# Fitting a nanobody to a mitochondrial import translocase subunit

This site mixes greasy and charged chemistry: leucine, valine and isoleucine lie among glutamates and lysine on the target's helices, beside a loop region rich in serine. A binder must cover the nonpolar patches while accommodating their polar neighbours. The target is a mitochondrial import inner membrane translocase subunit from Protostomia, and the binder is a 116-residue nanobody. Every structure and outcome here comes from computation, with nothing measured.

Target sequence: MDSLGSSLSGLTGSQKDELMEKVKQEIALANFQELLTKITEKCFKQCISKPGTSLDNSEQKCVAMCMDRYIDAYNAVSKAYSSRIQQERH

Starting nanobody: EVQLQASGGGLVQAGGSLRLSCAASRSIPNVLMDGWYRQAPGKQRELVASILASGVTFYPDSVKGRFAISRDNAENTVYLQMNSLKPEDTAVYYCNTLTFDFRDFWGQGTQVTVSS

Predicted starting complex, target first:
């Protein structure tokens, strides 16, 4: 039995909900920060070879397509975490 | 293997304060939440404070406003400041670190006794 289950044993229903929402928000924040890191690391390196005064249309399109793929991964991971957290409530 | 060491317990008069420390033997990566728990004789272990990776905290109503959790990442140490202590706070206090992949690391307990 993990600590998340132990955390809930002494809490009221509303306190359990409050803690679980904070945990969910923490995971979402961490996943979002990882998403931004991957976009910056991978998409900008792949799409932007020499920064000028502005992004051209080809560079903007490249970044947008690359970002879409990482956003799909973020949504999948977020859903998996939500399922796991809901499972731990019991 | 990471080990957590809880310390700082002792005997204190009601209304007094104590500061507990939980030191990790080395840095734990990917911490989701650090927590302090307590268990009095014949009672279930209960959460008294948690701090998430972002610094967001949670306290049950029984200690809210009296207890404060904090973390010093440079020292691999988590603290629990306990103020306005009451006899019902008497318990063995345990620290825990939970990672984003739901691995748990538990410390040994430190006894806190609050006399009236």

Numbering is sequential along each chain, with no antibody scheme. Target residues are marked as such, and all others are the binder's.

## F102→R

With F102→R in CDR3, computed binding stays about level. Phenylalanine rests against the target's Y81, R84 and I85, whereas arginine leaves them for a salt bridge with target D2. The new attraction may merely offset the lost packing.

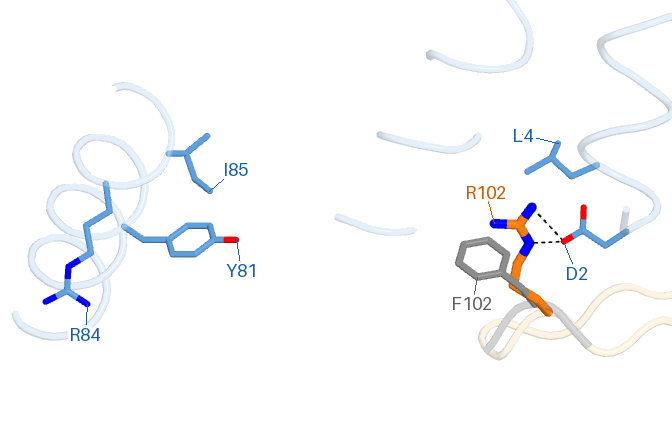
F102→R near target D2, Y81, R84 and I85, with the old side chain gray, the new one orange and target residues blue. Dashes in these pictures mark polar contacts in a single prediction; the text counts only contacts that most of the models share.

## F100→S

The CDR3 mutant F100→S is expected to be a far weaker binder. The ring covers the target's I27 and A30 while its backbone hydrogen-bonds to target Y81. With serine, no reliable binding arrangement emerges, suggesting that this nonpolar cover anchors the complex.

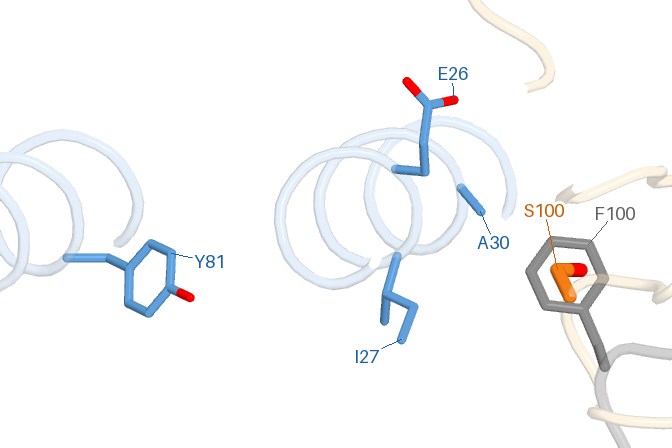
F100→S with target E26, I27, A30 and Y81.

## L52→R

L52→R in CDR2 has a strongly negative predicted effect. Leucine lies against the target's K22, V23 and E26, but the mutant cannot be placed with confidence. Despite the nearby glutamate, a long, charged side chain probably suits a spot between target K22 and V23 poorly.

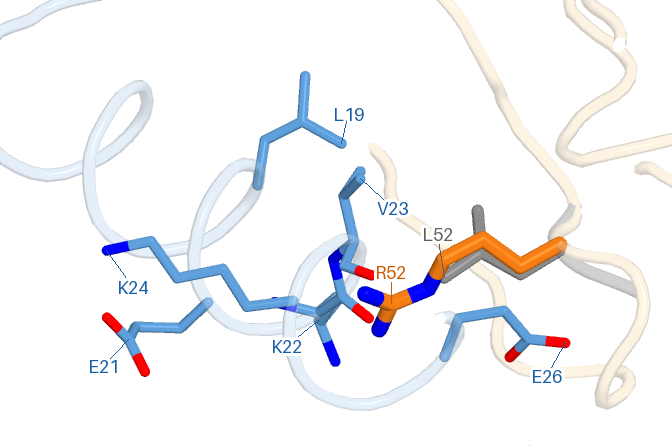
L52→R laid onto the earlier design's pose, near target K22, V23 and E26.

## F102→W

The modelled interaction barely changes with F102→W. The larger ring trades the target's Y81, R84 and I85 for its M1, L4 and I27, adding a backbone hydrogen bond to target M1. This position seems to have alternative surfaces of similar value.

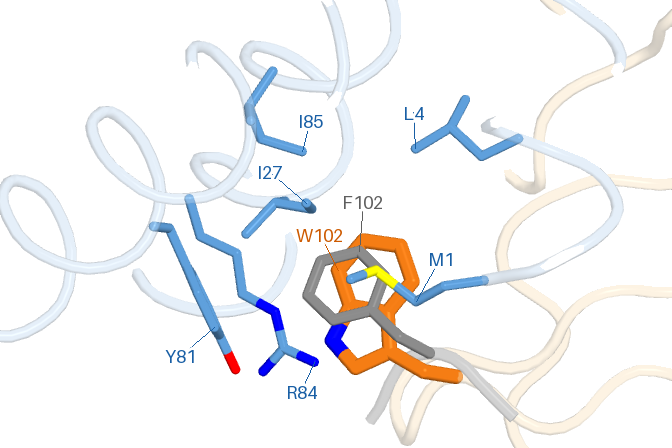
F102→W among target M1, L4, I27, Y81, R84 and I85.

## S54→K

S54→K in CDR2 leaves computed binding much the same. Serine hydrogen-bonds to target E26 through both backbone and side chain. Lysine keeps the backbone bond and leans on the glutamate, but the opposite charges form no salt bridge.

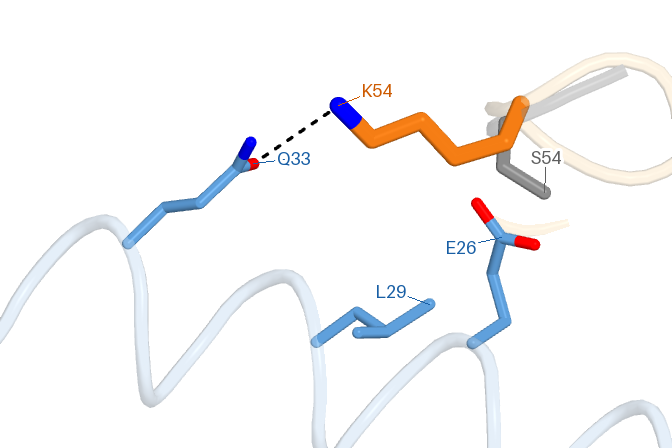
S54→K beside target E26, L29 and Q33.

## L98→Y

Computed binding goes down with L98→Y in CDR3. Leucine only grazes the target's S3 and L4, while tyrosine presses on target L4 and hydrogen-bonds to target E88. However, framework Y37 and L47 lose contacts with the target's S3, S6 and S7, so accommodating the ring may cost more than it returns.

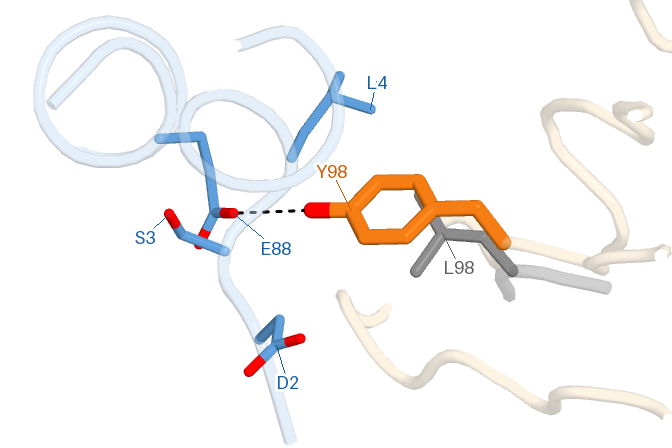
L98→Y with target D2, S3, L4 and E88.

## D104→S

The predicted effect of D104→S in CDR3 is neutral. Aspartate hydrogen-bonds to target S3 but sits close to the similarly charged target D2. Serine just touches target D2, removing both the repulsion and those bonds, changes that plausibly cancel.

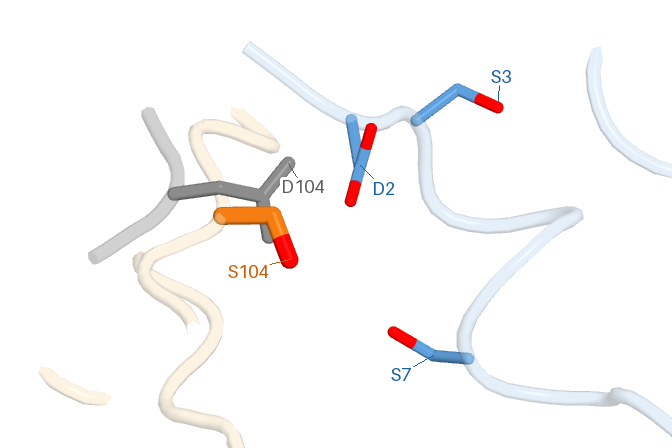
D104→S near target D2, S3 and S7.

## L32→V

L32→V in CDR1 makes the modelled interaction weaker. Leucine spans the target's E26 and I27, whereas valine reaches only the isoleucine, and framework contacts with the target's loop region rearrange. Valine may be too short to cover this stretch of helix.

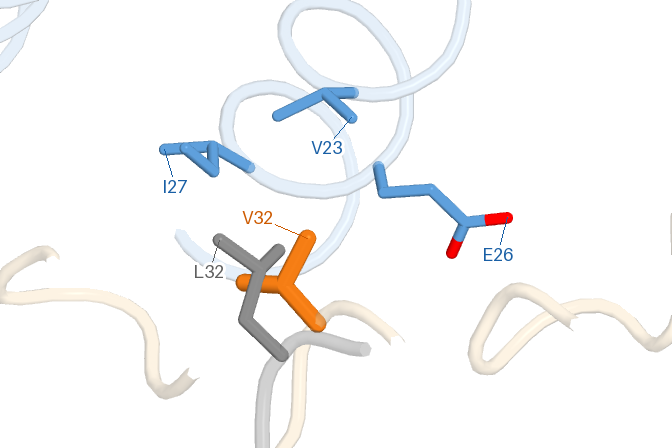
L32→V facing target V23, E26 and I27.

## S50→L

The CDR2 mutant S50→L is expected to be a weaker binder. Leucine settles against target L19, which serine hardly reaches, but L32 shifts from the target's E26 and I27 to its V23. The extra bulk appears to disturb the neighbouring fit.

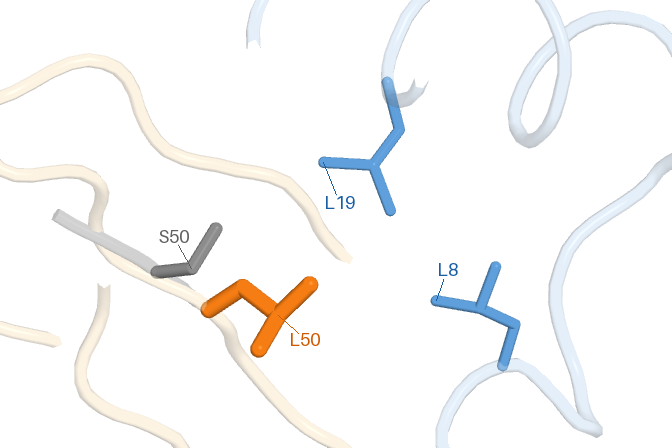
S50→L with target L8 and L19.

## F100→Y

Computed binding holds steady with F100→Y. Tyrosine preserves the packing on the target's I27 and A30 and the backbone bond to target Y81, and also touches target E26. Set beside the serine result, this suggests that the ring matters and the hydroxyl adds little.

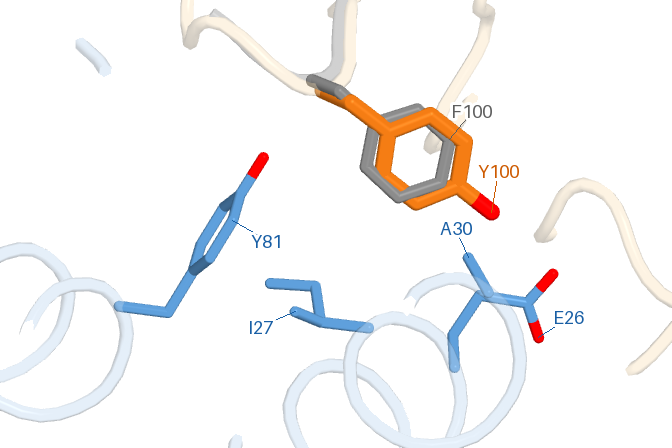
F100→Y against target E26, I27, A30 and Y81.

## L32→M

L32→M has no clear predicted effect. Like valine, methionine keeps target I27 and loses target E26, but it also reaches target V23. A longer nonpolar chain can apparently make up the coverage.

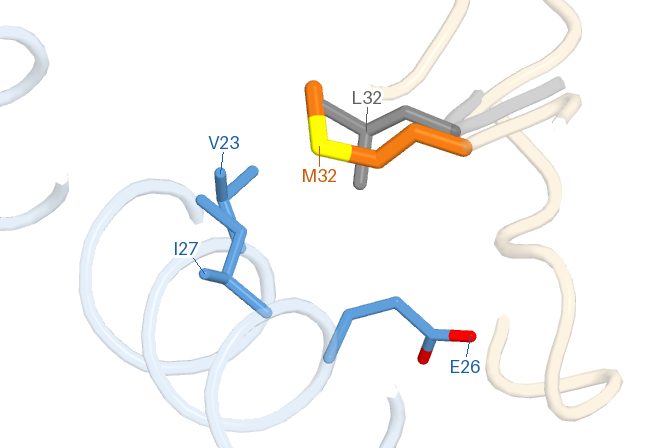
L32→M alongside target V23, E26 and I27.

## D34→N

The modelled interaction is essentially unchanged by D34→N in CDR1. Neither side chain makes a lasting contact with the target, which probably explains why removing the charge matters so little.

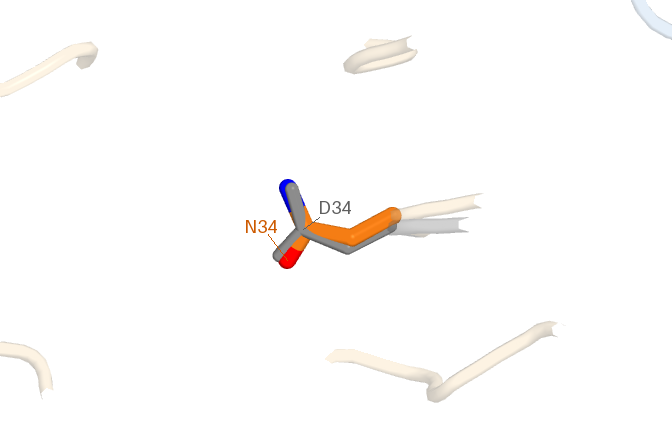
D34→N, with no target residue close enough to draw.

## N96→S

N96→S in CDR3 is expected to bind about as well as the best design so far. Asparagine's hydrogen bond to target S3 disappears, while Y37 and L47 find new bonds to the backbone of the target's S7 and S9. Polar contacts here look interchangeable.

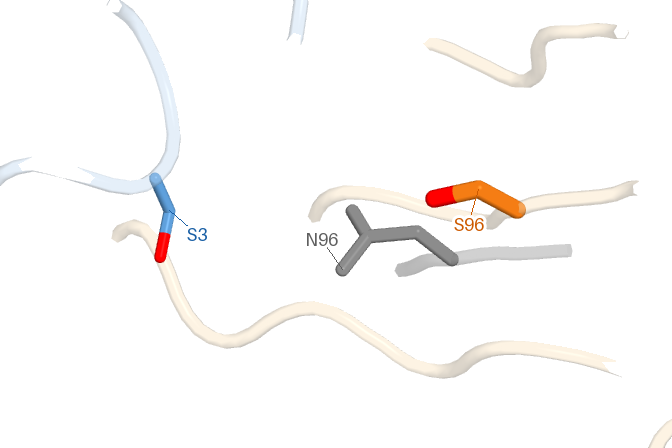
N96→S near target S3.

## A53→I

The predicted effect of A53→I in CDR2 is negative. Isoleucine retains alanine's backbone hydrogen bond to target E26 and adds packing on that residue, while F102 loses target I85 and D104 slips off target D2. A branched, greasy group may suit the glutamate poorly, though the contacts give no clear cause.

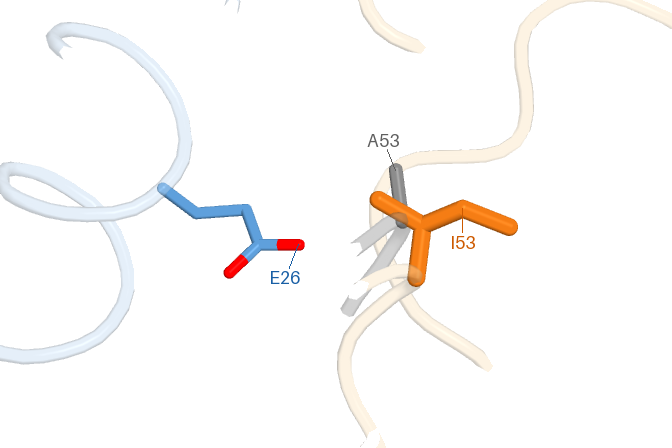
A53→I next to target E26.

## S54→Y

With S54→Y, computed binding drops. Tyrosine keeps the backbone bond to target E26, lies on the target's E26 and L29, and hydrogen-bonds to target Q33. It gives up serine's side-chain bond to the glutamate, but so does lysine without penalty, so that loss alone cannot explain the decline.

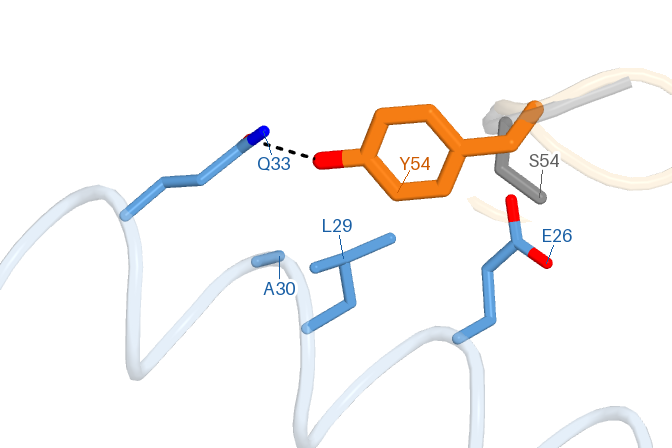
S54→Y with target E26, L29, A30 and Q33.

## V56→Q

V56→Q in CDR2 leaves the modelled interaction about where it was. Valine packs against target K22, and glutamine hydrogen-bonds to it instead. Lysine offers both a hydrocarbon stem and a charged tip, so either approach seems workable.

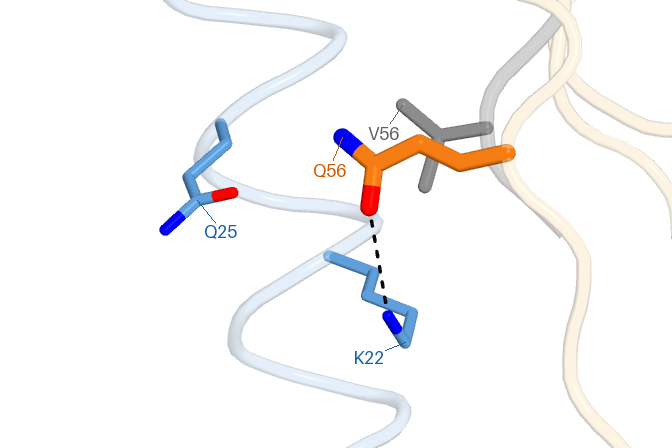
V56→Q near target K22 and Q25.

## D104→K

Computed binding goes up with D104→K, which is carried forward into the best design so far. In place of aspartate's bonds to target S3 and its repulsion with target D2, lysine hydrogen-bonds to the backbone of both. Y37 loses hydrogen bonds, but L47, P60 and L98 gain packing on the target's L8, L11 and L4, respectively. Since serine also removes the repulsion without benefit, the gain probably involves lysine's reach and positive charge, although no salt bridge appears.

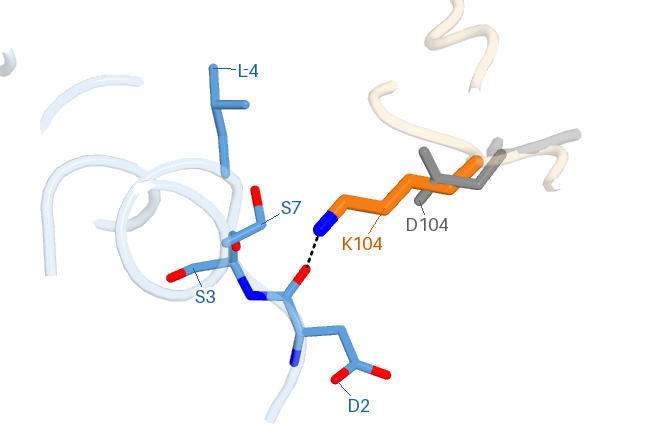
D104→K with target D2, S3, L4 and S7.

## A53→Y

Added to the K104 design, A53→Y makes the modelled interaction stronger, and it too is kept. The backbone bond to target E26 survives, while the ring covers the target's L29 and A30 and the hydroxyl bonds to target Q33. L32 loses its contact with target E26. Unlike isoleucine, tyrosine reaches the next helical turn, which may explain the benefit, though isoleucine was tried without K104.

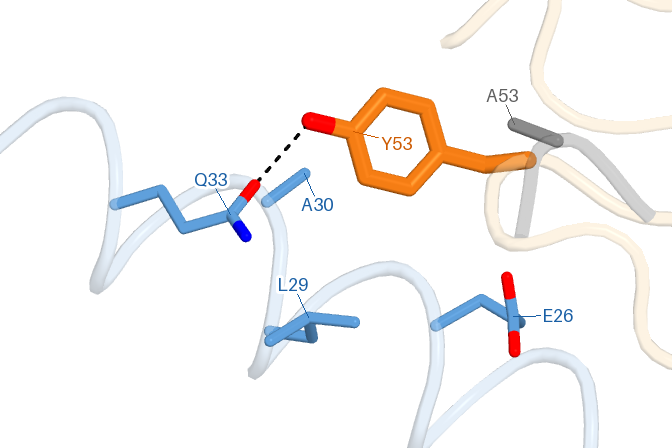
A53→Y against target E26, L29, A30 and Q33.

## S54→R

S54→R is expected to be a much weaker binder than the best design so far, which carries Y53 and K104. Arginine keeps the backbone bond to target E26, replaces serine's side-chain bond with a salt bridge, and touches target L29. Elsewhere, M33, Q44 and L47 lose their contacts with the target's L4, S9 and L8. Crowding beside Y53 is possible, but the local contacts do not account for so large a fall.

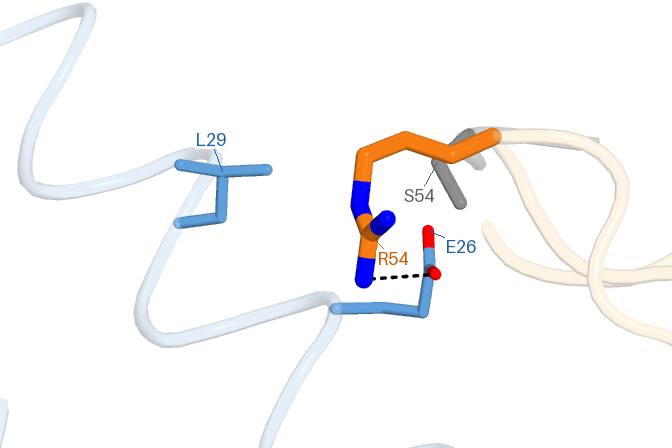
S54→R beside target E26 and L29.

## The design with A53→Y + D104→K

The best design overall combines A53→Y + D104→K. It is expected to be a stronger binder than the starting nanobody, and its predicted interface carries moderate confidence.

Final nanobody: EVQLQASGGGLVQAGGSLRLSCAASRSIPNVLMDGWYRQAPGKQRELVASILYSGVTFYPDSVKGRFAISRDNAENTVYLQMNSLKPEDTAVYYCNTLTFDFRKFWGQGTQVTVSS

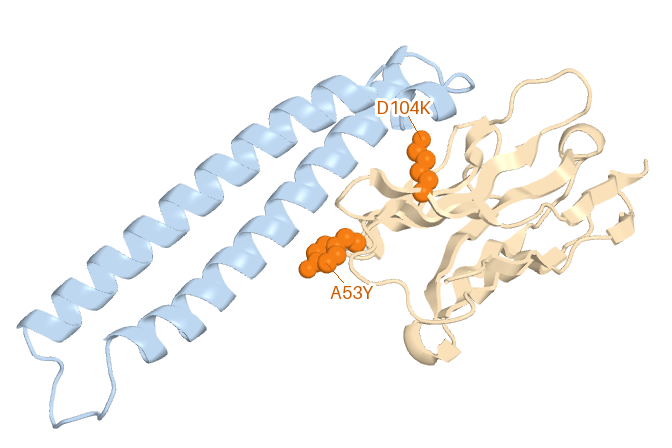
The whole final complex, with the target pale blue, the binder pale orange and the side chains that differ from the start as orange spheres.

## What this target wants

The predictions favor nonpolar cover along the target helix from K22 to A30: leucine at binder position 52, an aromatic ring at 100, and leucine or methionine at 32. Tyrosine at 53 extends that cover and reaches target Q33. F58 lies across the target's L11, Q15, E18, L19 and K22 in the final model, but its importance is untested.

Among polar contacts, the models favor lysine at 104, bonding to the backbone of the target's D2 and S3. The backbone at binder positions 53 and 54 consistently holds target E26, and nothing tried at 54 improves on serine. Positions 34, 56, 96 and 102 tolerate the replacements tried.

The predictions argue most strongly against serine at 100, arginine at 52 and, with Y53 and K104 present, arginine at 54. They also disfavor valine at 32, leucine at 50, isoleucine at 53, and tyrosine at 54 or 98. Several of these add attractive local contacts, so a new salt bridge or packing contact is best judged together with what the rest of the interface gives up.